# Side-chain changes in a minibinder against a Pseudoalteromonas phosphate-binding protein

The site on this target, the substrate-binding protein of a phosphate ABC transporter from Pseudoalteromonas, poses a mixed chemical problem. Aromatic and aliphatic side chains lie among arginines, a lysine and glutamines, so a binder has to cover nonpolar surface while accommodating charged and polar groups nearby.

Target sequence: MKNFTKAIFLFSFIIPTSFAQENIWVITQKLSSEIKLSKQEVRQIYLGININLTDTITSSATTLSSSHQIRSIFNAQVIGLTESRLQSYWAHMRFSGRTKPPKEYPTINSLLKHLEATKGSIGYVPADTELPDNLIVIYPEN

Starting binder, 65 residues: MSRSEELLAAAQAGDEDVLRMLARADLTLSEEGREEFEAVRQFLLQADDEQMERLNRALDEVEAQ

The two are predicted to dock like this:
Amino acid sequence: MKNFTKAIFLFSFIIPTSFAQENIWVITQKLSSEIKLSKQEVRQIYLGININLTDTITSSATTLSSSHQIRSIFNAQVIGLTESRLQSYWAHMRFSGRTKPPKEYPTINSLLKHLEATKGSIGYVPADTELPDNLIVIYPEN
Amino acid sequence: MSRSEELLAAAQAGDEDVLRMLARADLTLSEEGREEFEAVRQFLLQADDEQMERLNRALDEVEAQ
Repeated sequence: MKNFTKAIFLFSFIIPTSFAQENIWVITQKLSSEIKLSKQEVRQIYLGININLTDTITSSATTLSSSHQIRSIFNAQVIGLTESRLQSYWAHMRFSGRTKPPKEYPTINSLLKHLEATKGSIGYVPADTELPDNLIVIYPEN
Repeated sequence: MSRSEELLAAAQAGDEDVLRMLARADLTLSEEGREEFEAVRQFLLQADDEQMERLNRALDEVEAQ
């Protein structure tokens, strides 16, 4: 009797809970050429390297405020660092007199408005975000 | 080859002692501290997923102390 109860419980526990990790889109303004970035190129941009998106347009990173849940997910999944490790990186960069961290926006809507207004600006949103027509996904490649 | 370049090459090859040293690089103002940060910076800019995993494992170990 106890074994039958365990089997029923195990069978119920096997019902798949699809905990798909929240997928992140890295996005930018539509430009004259198709643009796709690797994870490494996205990390480079977010660690202070400017990449030429076209002959005349250079990347500039944007991020959400430190309190935003999506920022933690993006940092861990795409940059590959926790918030505290990324903050330490930027503390050292600032101490060394190097580049400044990405500009912060308090909401997804404010970030999207900046991306629409500024060619070469790069940001991120959850993959289920409805995008304005002039923004495109550049990471992941599909 | 500079000290930074030597540290970077060893870290990229998976040298765990070097990875732990770089993970502890709460850097001083010394010339050694600057070279260690530059190695960390170049590692992060170039790392693939396996290399990032090794660095984060070293960071986890240091933070658990």

All structures and binding effects described here are computed, and none is measured. In the starting model, helix 3 of the binder lies against target L47, I49, Y89 and M93, the preceding loop reaches target F95, and helix 4 runs past target K39, G80 and R85. Each trial makes one mutation in the working design, the best binder up to that point, and is compared with it.

## Trial 1: V40->A

V40->A, in binder helix 3, is expected to enhance affinity. Neither side chain touches the target consistently, and the differences appear elsewhere. The backbones of binder A25 and D26 gain hydrogen bonds to target H92 and S88, respectively, and binder E31 meets target F95, while binder L27 stops packing on H92. The smaller residue may let helix 2 and its loop settle differently. A40 is carried forward.

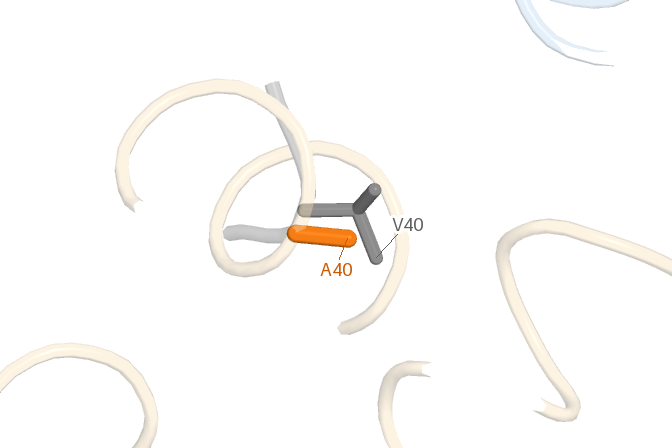
V40->A, with no target residue near enough to draw; in the close-ups, old side chains are gray, new ones orange and target residues blue. Here and below, any dashes link polar atoms that lie close in one sampled model; the description keeps to bonds found in a majority of the models.

## Trial 2: N56->E

N56->E scores below the working design. In binder helix 4, the asparagine hydrogen-bonds to target R85 and the backbone of target G80, whereas glutamate only grazes target A76 and G80. Although its charge might seem suited to R85, glutamate is longer and cannot donate a hydrogen bond, which may explain the poorer fit.

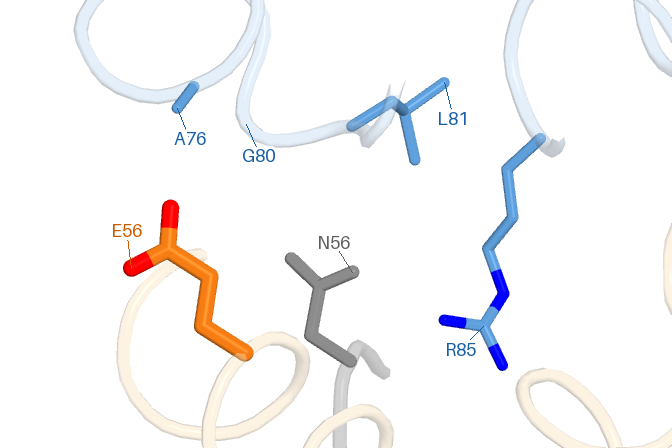
N56->E with target A76, G80, L81 and R85.

## Trial 3: M52->W

M52->W comes out far behind in the prediction. The methionine, in binder helix 4, rests against target R43, G80 and L81. With tryptophan the complex cannot be modelled reliably, so its contacts are unknown. A rigid double ring plausibly does not fit where a flexible chain does.

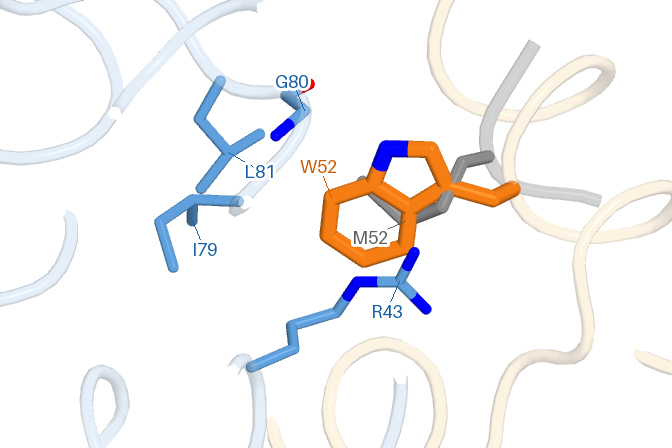
M52->W with target R43, I79, G80 and L81.

## Trial 4: A47->M

With A47->M, in the loop after binder helix 3, the modelled interaction gets much weaker. Methionine keeps the backbone hydrogen bond to target R43 and adds packing against it. Farther away, however, binder A25 and D26 lose their bonds to target H92, and binder E31 leaves target F95. The added bulk may shift the whole binder.

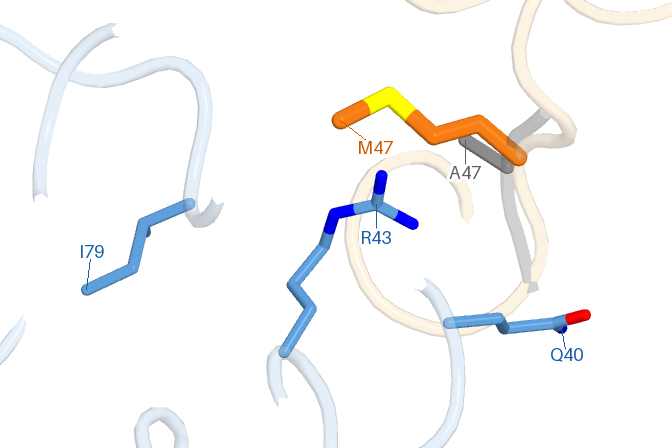
A47->M with target Q40, R43 and I79.

## Trial 5: L29->I

L29->I is predicted to be helpful. Leucine, in the loop between binder helices 2 and 3, lies against target H92 and F95. Isoleucine retains both and also reaches target A91. The two residues are isomers, so branching closer to the backbone probably gives a better match to this largely nonpolar patch. The working design now carries V40->A/L29->I.

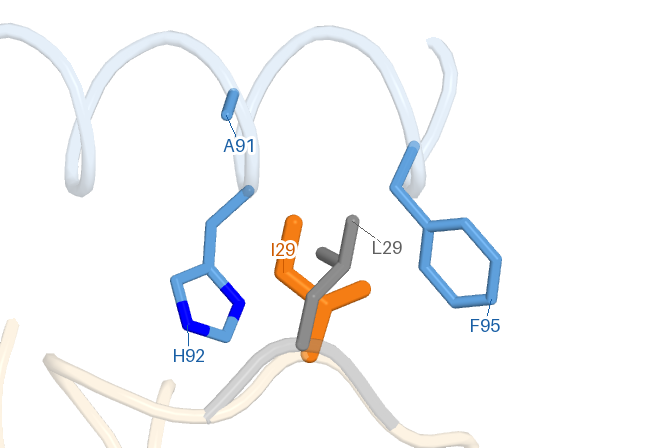
L29->I with target A91, H92 and F95.

## Trial 6: R41->T

R41->T is expected to reduce affinity sharply. The arginine, in binder helix 3, packs against target Y89 but sits close to the like charge of target R98. Threonine removes that charge yet hardly reaches Y89, and binder A25 and D26 lose backbone hydrogen bonds to the target. Whatever arginine contributes seems to outweigh any repulsion.

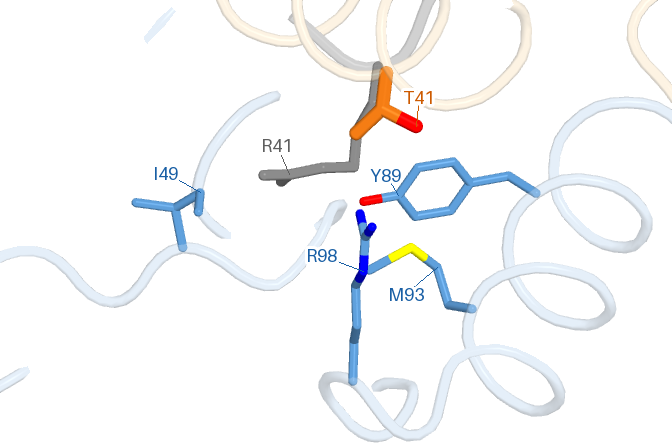
R41->T with target I49, Y89, M93 and R98.

## Trial 7: T28->L

T28->L comes out behind in the prediction. This binder loop position hydrogen-bonds to target H92 through its backbone with either side chain, so the contacts do not explain the result. Threonine may support the loop's shape better than leucine does.

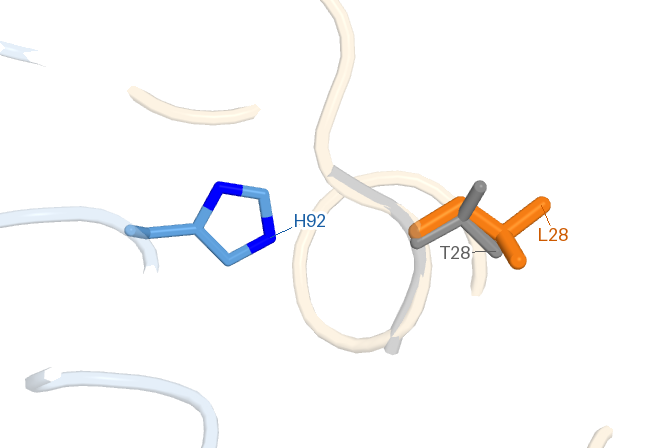
T28->L with target H92.

## Trial 8: E63->P

The modelled interaction gets weaker with E63->P, near the end of binder helix 4. Glutamate forms a salt bridge with target R85, while proline makes no lasting contact. Binder D26 also loses its bond to target H92. Removing the charge is a likely cause, though proline's tendency to disrupt helices may contribute.

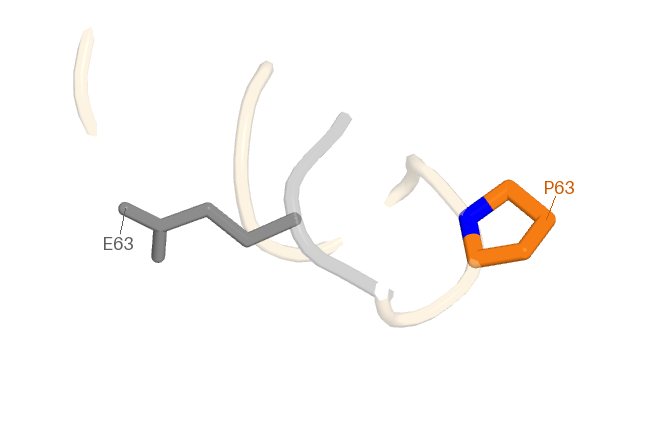
E63->P, with the old binder superimposed on the new pose and no target residue near enough to draw.

## Trial 9: I29->V

I29->V scores below the working design. Valine touches the same target residues as isoleucine, namely A91, H92 and F95, but is one carbon smaller and presumably covers them less fully. Taken with the leucine comparison, this suggests that binder position 29 benefits from both the size and the branching of isoleucine.

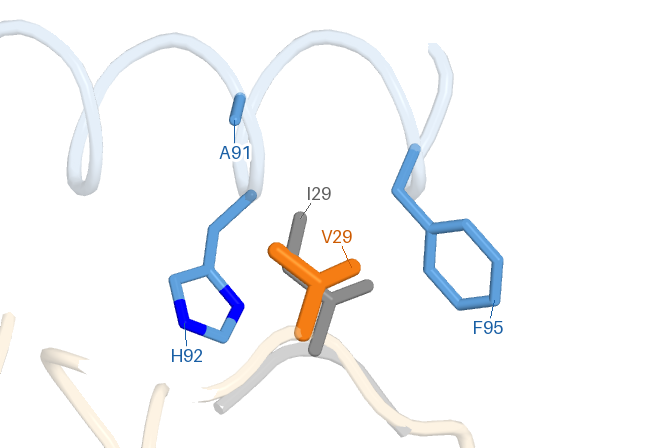
I29->V with target A91, H92 and F95.

## Trial 10: R41->Q

R41->Q is predicted to be very harmful. Glutamine preserves the packing on target Y89, hydrogen-bonds to both Y89 and target R98, and removes the like-charge pairing. These contacts look favorable and do not account for the outcome. As with threonine, the loss of some property specific to arginine may matter more.

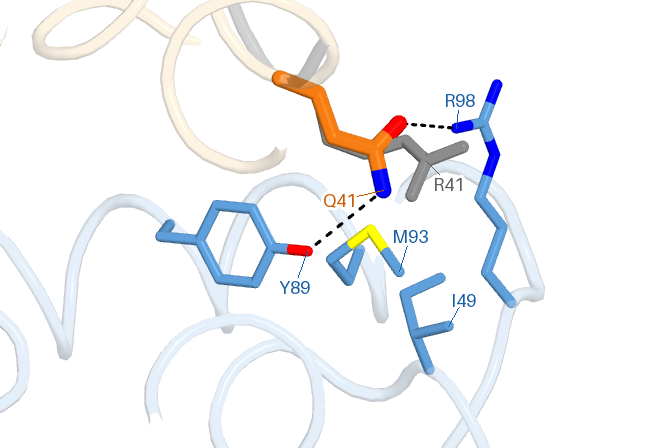
R41->Q with target I49, Y89, M93 and R98.

## Trial 11: L45->M

L45->M, in binder helix 3, is expected to reduce affinity. Both side chains lie against target Q44, L47 and I49, and both residues make a backbone hydrogen bond to Q44. The backbone bond to target Q40 disappears with methionine. Branched leucine may hold this end of the helix in place more firmly.

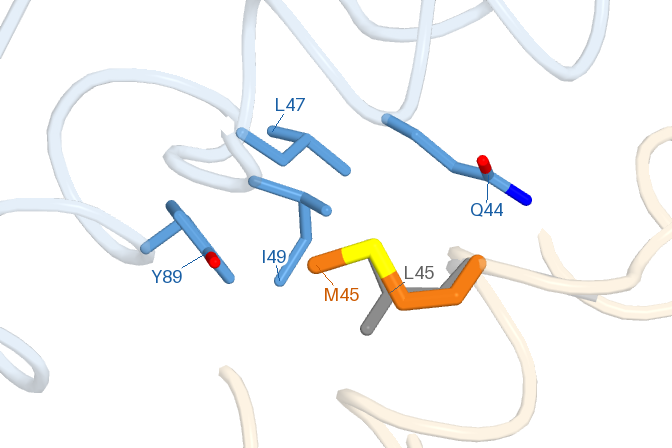
L45->M with target Q44, L47, I49 and Y89.

## Trial 12: F37->Y

F37->Y scores far below the working design. From binder helix 3, phenylalanine packs against target Y89, H92 and M93, but tyrosine retains only H92. The added hydroxyl probably finds no room or partner here and displaces the ring.

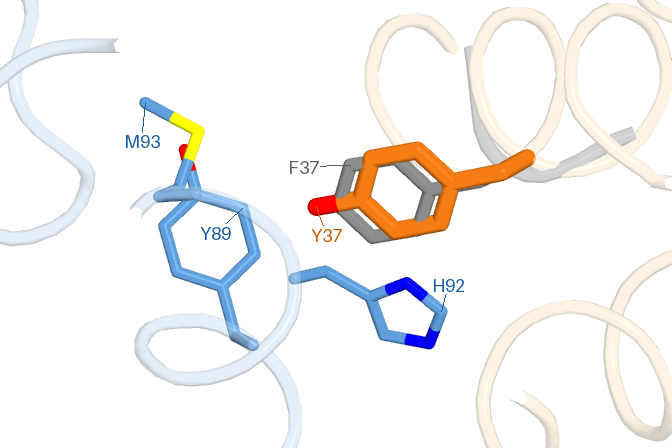
F37->Y with target Y89, H92 and M93.

## Trial 13: F37->T

F37->T makes the modelled interaction much weaker. Threonine also touches only target H92, giving up Y89 and M93, and new packing of binder R41 on M93 does not compensate. A small residue and a larger ring thus lose the same contacts, suggesting a close fit to phenylalanine.

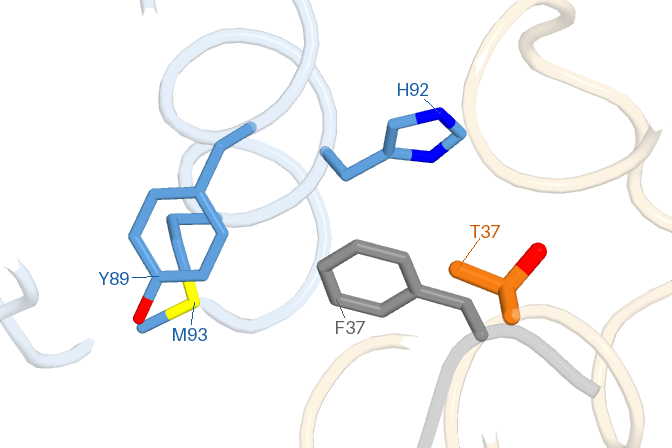
F37->T with target Y89, H92 and M93.

## Trial 14: A25->M

A25->M, in binder helix 2, comes out well behind in the prediction. Alanine makes a backbone hydrogen bond to target H92, whereas methionine has no stable contact. Neighboring binder D26 loses its own bond to H92, and binder E31 and L44 leave target F95 and Y89, respectively. A longer side chain may disturb how this helix sits.

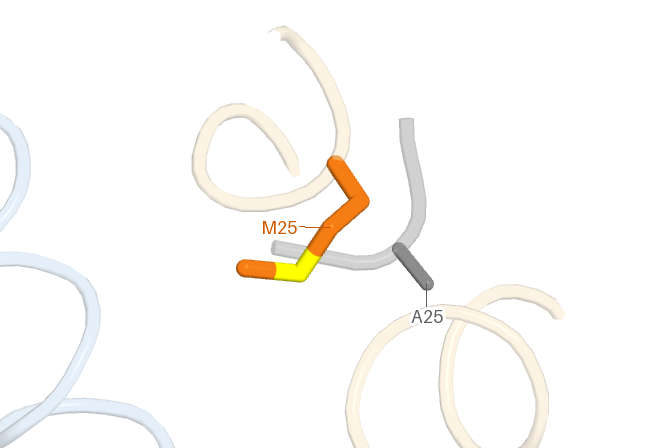
A25->M, with no target residue near enough to draw.

## Trial 15: R41->K

R41->K is expected to reduce affinity greatly. Lysine keeps the positive charge and packs on target Y89 and M93, but the salt bridge between binder E38 and target R98 is lost. Since threonine, glutamine and lysine all fare much worse, arginine's flat guanidinium group may matter more than charge or length alone.

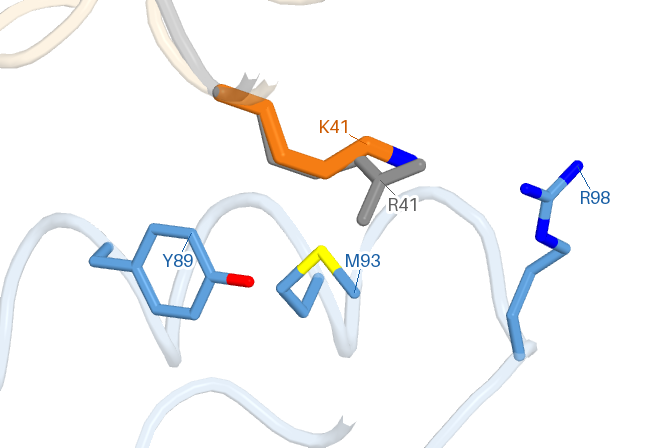
R41->K with target Y89, M93 and R98, the old binder superimposed on the new pose.

## Trial 16: A25->V

A25->V is predicted to be strongly harmful. Valine, unlike methionine, preserves this position's backbone hydrogen bond to target H92, yet binder D26 again loses its bond to that histidine. The shared loss suggests that a side chain larger than alanine misaligns the adjacent backbone.

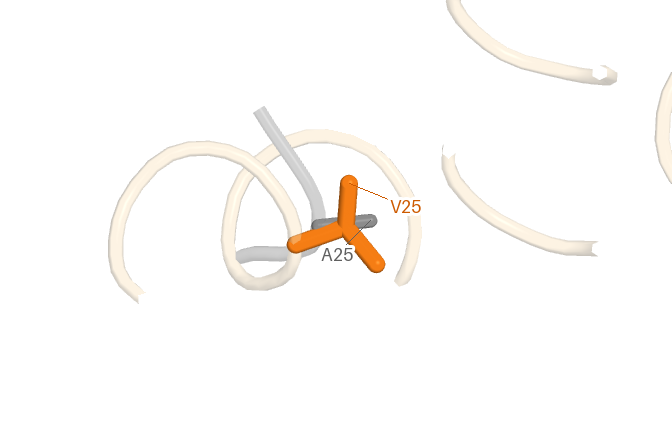
A25->V, with no target residue near enough to draw.

## Trial 17: N56->W

N56->W scores far below the working design. Tryptophan hydrogen-bonds to the backbone of target G80 and packs against that residue, but gives up asparagine's bond to target R85. As with glutamate, the distant contacts of binder D26 and E31 with target H92 and F95 also disappear. A compact amide that bridges G80 and R85 seems to suit this position best.

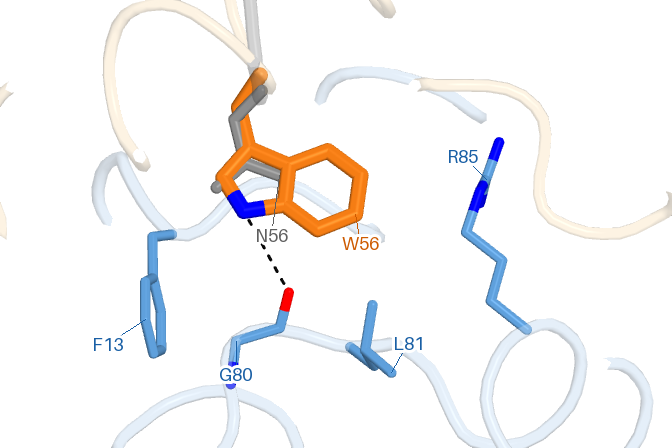
N56->W with target F13, G80, L81 and R85, the old binder superimposed on the new pose.

## Trial 18: L59->F

L59->F comes out ahead in the prediction. Both side chains pack against target R85 from binder helix 4, but an aromatic ring offers a broader face and may add a cation–π interaction. Elsewhere, binder D26 exchanges its bond to target S88 for one to the backbone of target Y89, while binder R41 and L44 gain packing on target M93 and L47, respectively. F59 joins the working design.

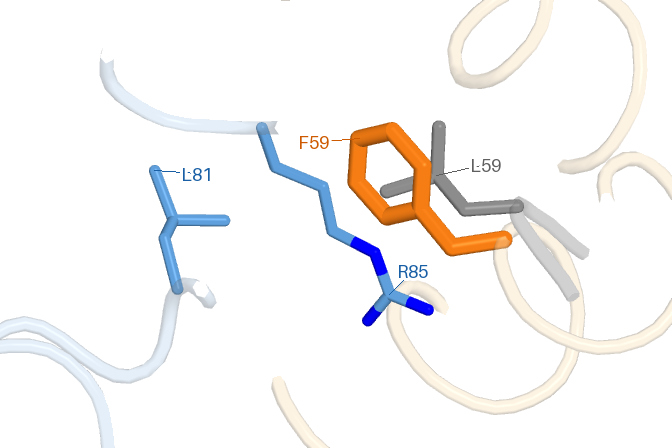
L59->F with target L81 and R85.

## Trial 19: D49->E

D49->E is predicted to be harmless, with essentially no change. Aspartate, in binder helix 4, forms a salt bridge with target K39. Glutamate keeps it, packs against the lysine and adds a bridge to target R43. The extra contacts bring no clear computed gain, perhaps because the longer chain costs more to hold still. D49 is retained.

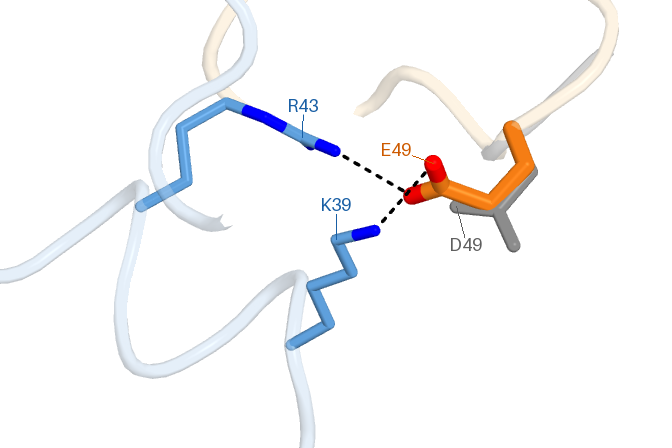
D49->E with target K39 and R43.

## The resulting design

The best design combines V40->A/L29->I/L59->F. It scores far above the starting binder, and its interface is predicted with confidence.

Final sequence: MSRSEELLAAAQAGDEDVLRMLARADLTISEEGREEFEAARQFLLQADDEQMERLNRAFDEVEAQ

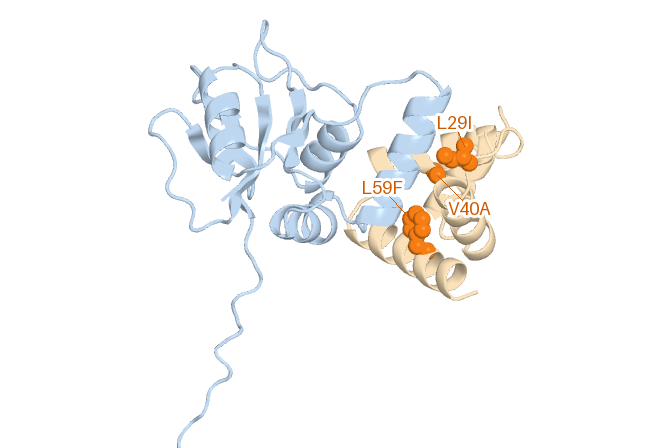
The final complex, with the target pale blue, the binder pale orange and the side chains that differ from the start as orange spheres.

## What this target wants from a binder

The predictions favor closely fitted hydrophobic side chains. These are isoleucine at binder position 29 against target A91, H92 and F95; phenylalanine at 37 against target Y89, H92 and M93; leucine at 45 against target L47 and I49; and methionine at 52 against target R43, G80 and L81. Binder L44 also packs in this region, though no trial varies it.

Around target R85, the models prefer asparagine at binder position 56, phenylalanine at 59 and glutamate at 63, alongside the untested salt bridge from binder D60. Either acidic residue serves at binder position 49, opposite target K39. Arginine is favored at binder position 41, against target Y89, despite the nearby target R98, which pairs with binder E38.

Alanine is preferred at binder positions 25, 40 and 47, and threonine at 28, where backbone placement appears to matter more than side-chain contact. The predictions argue against added bulk at binder positions 25, 47, 52 and 56, a hydroxyl on the ring at 37, and proline at 63. They also caution against judging a mutation by its new contacts alone, since local gains can accompany the loss of backbone hydrogen bonds to target H92 and a weaker modelled interaction.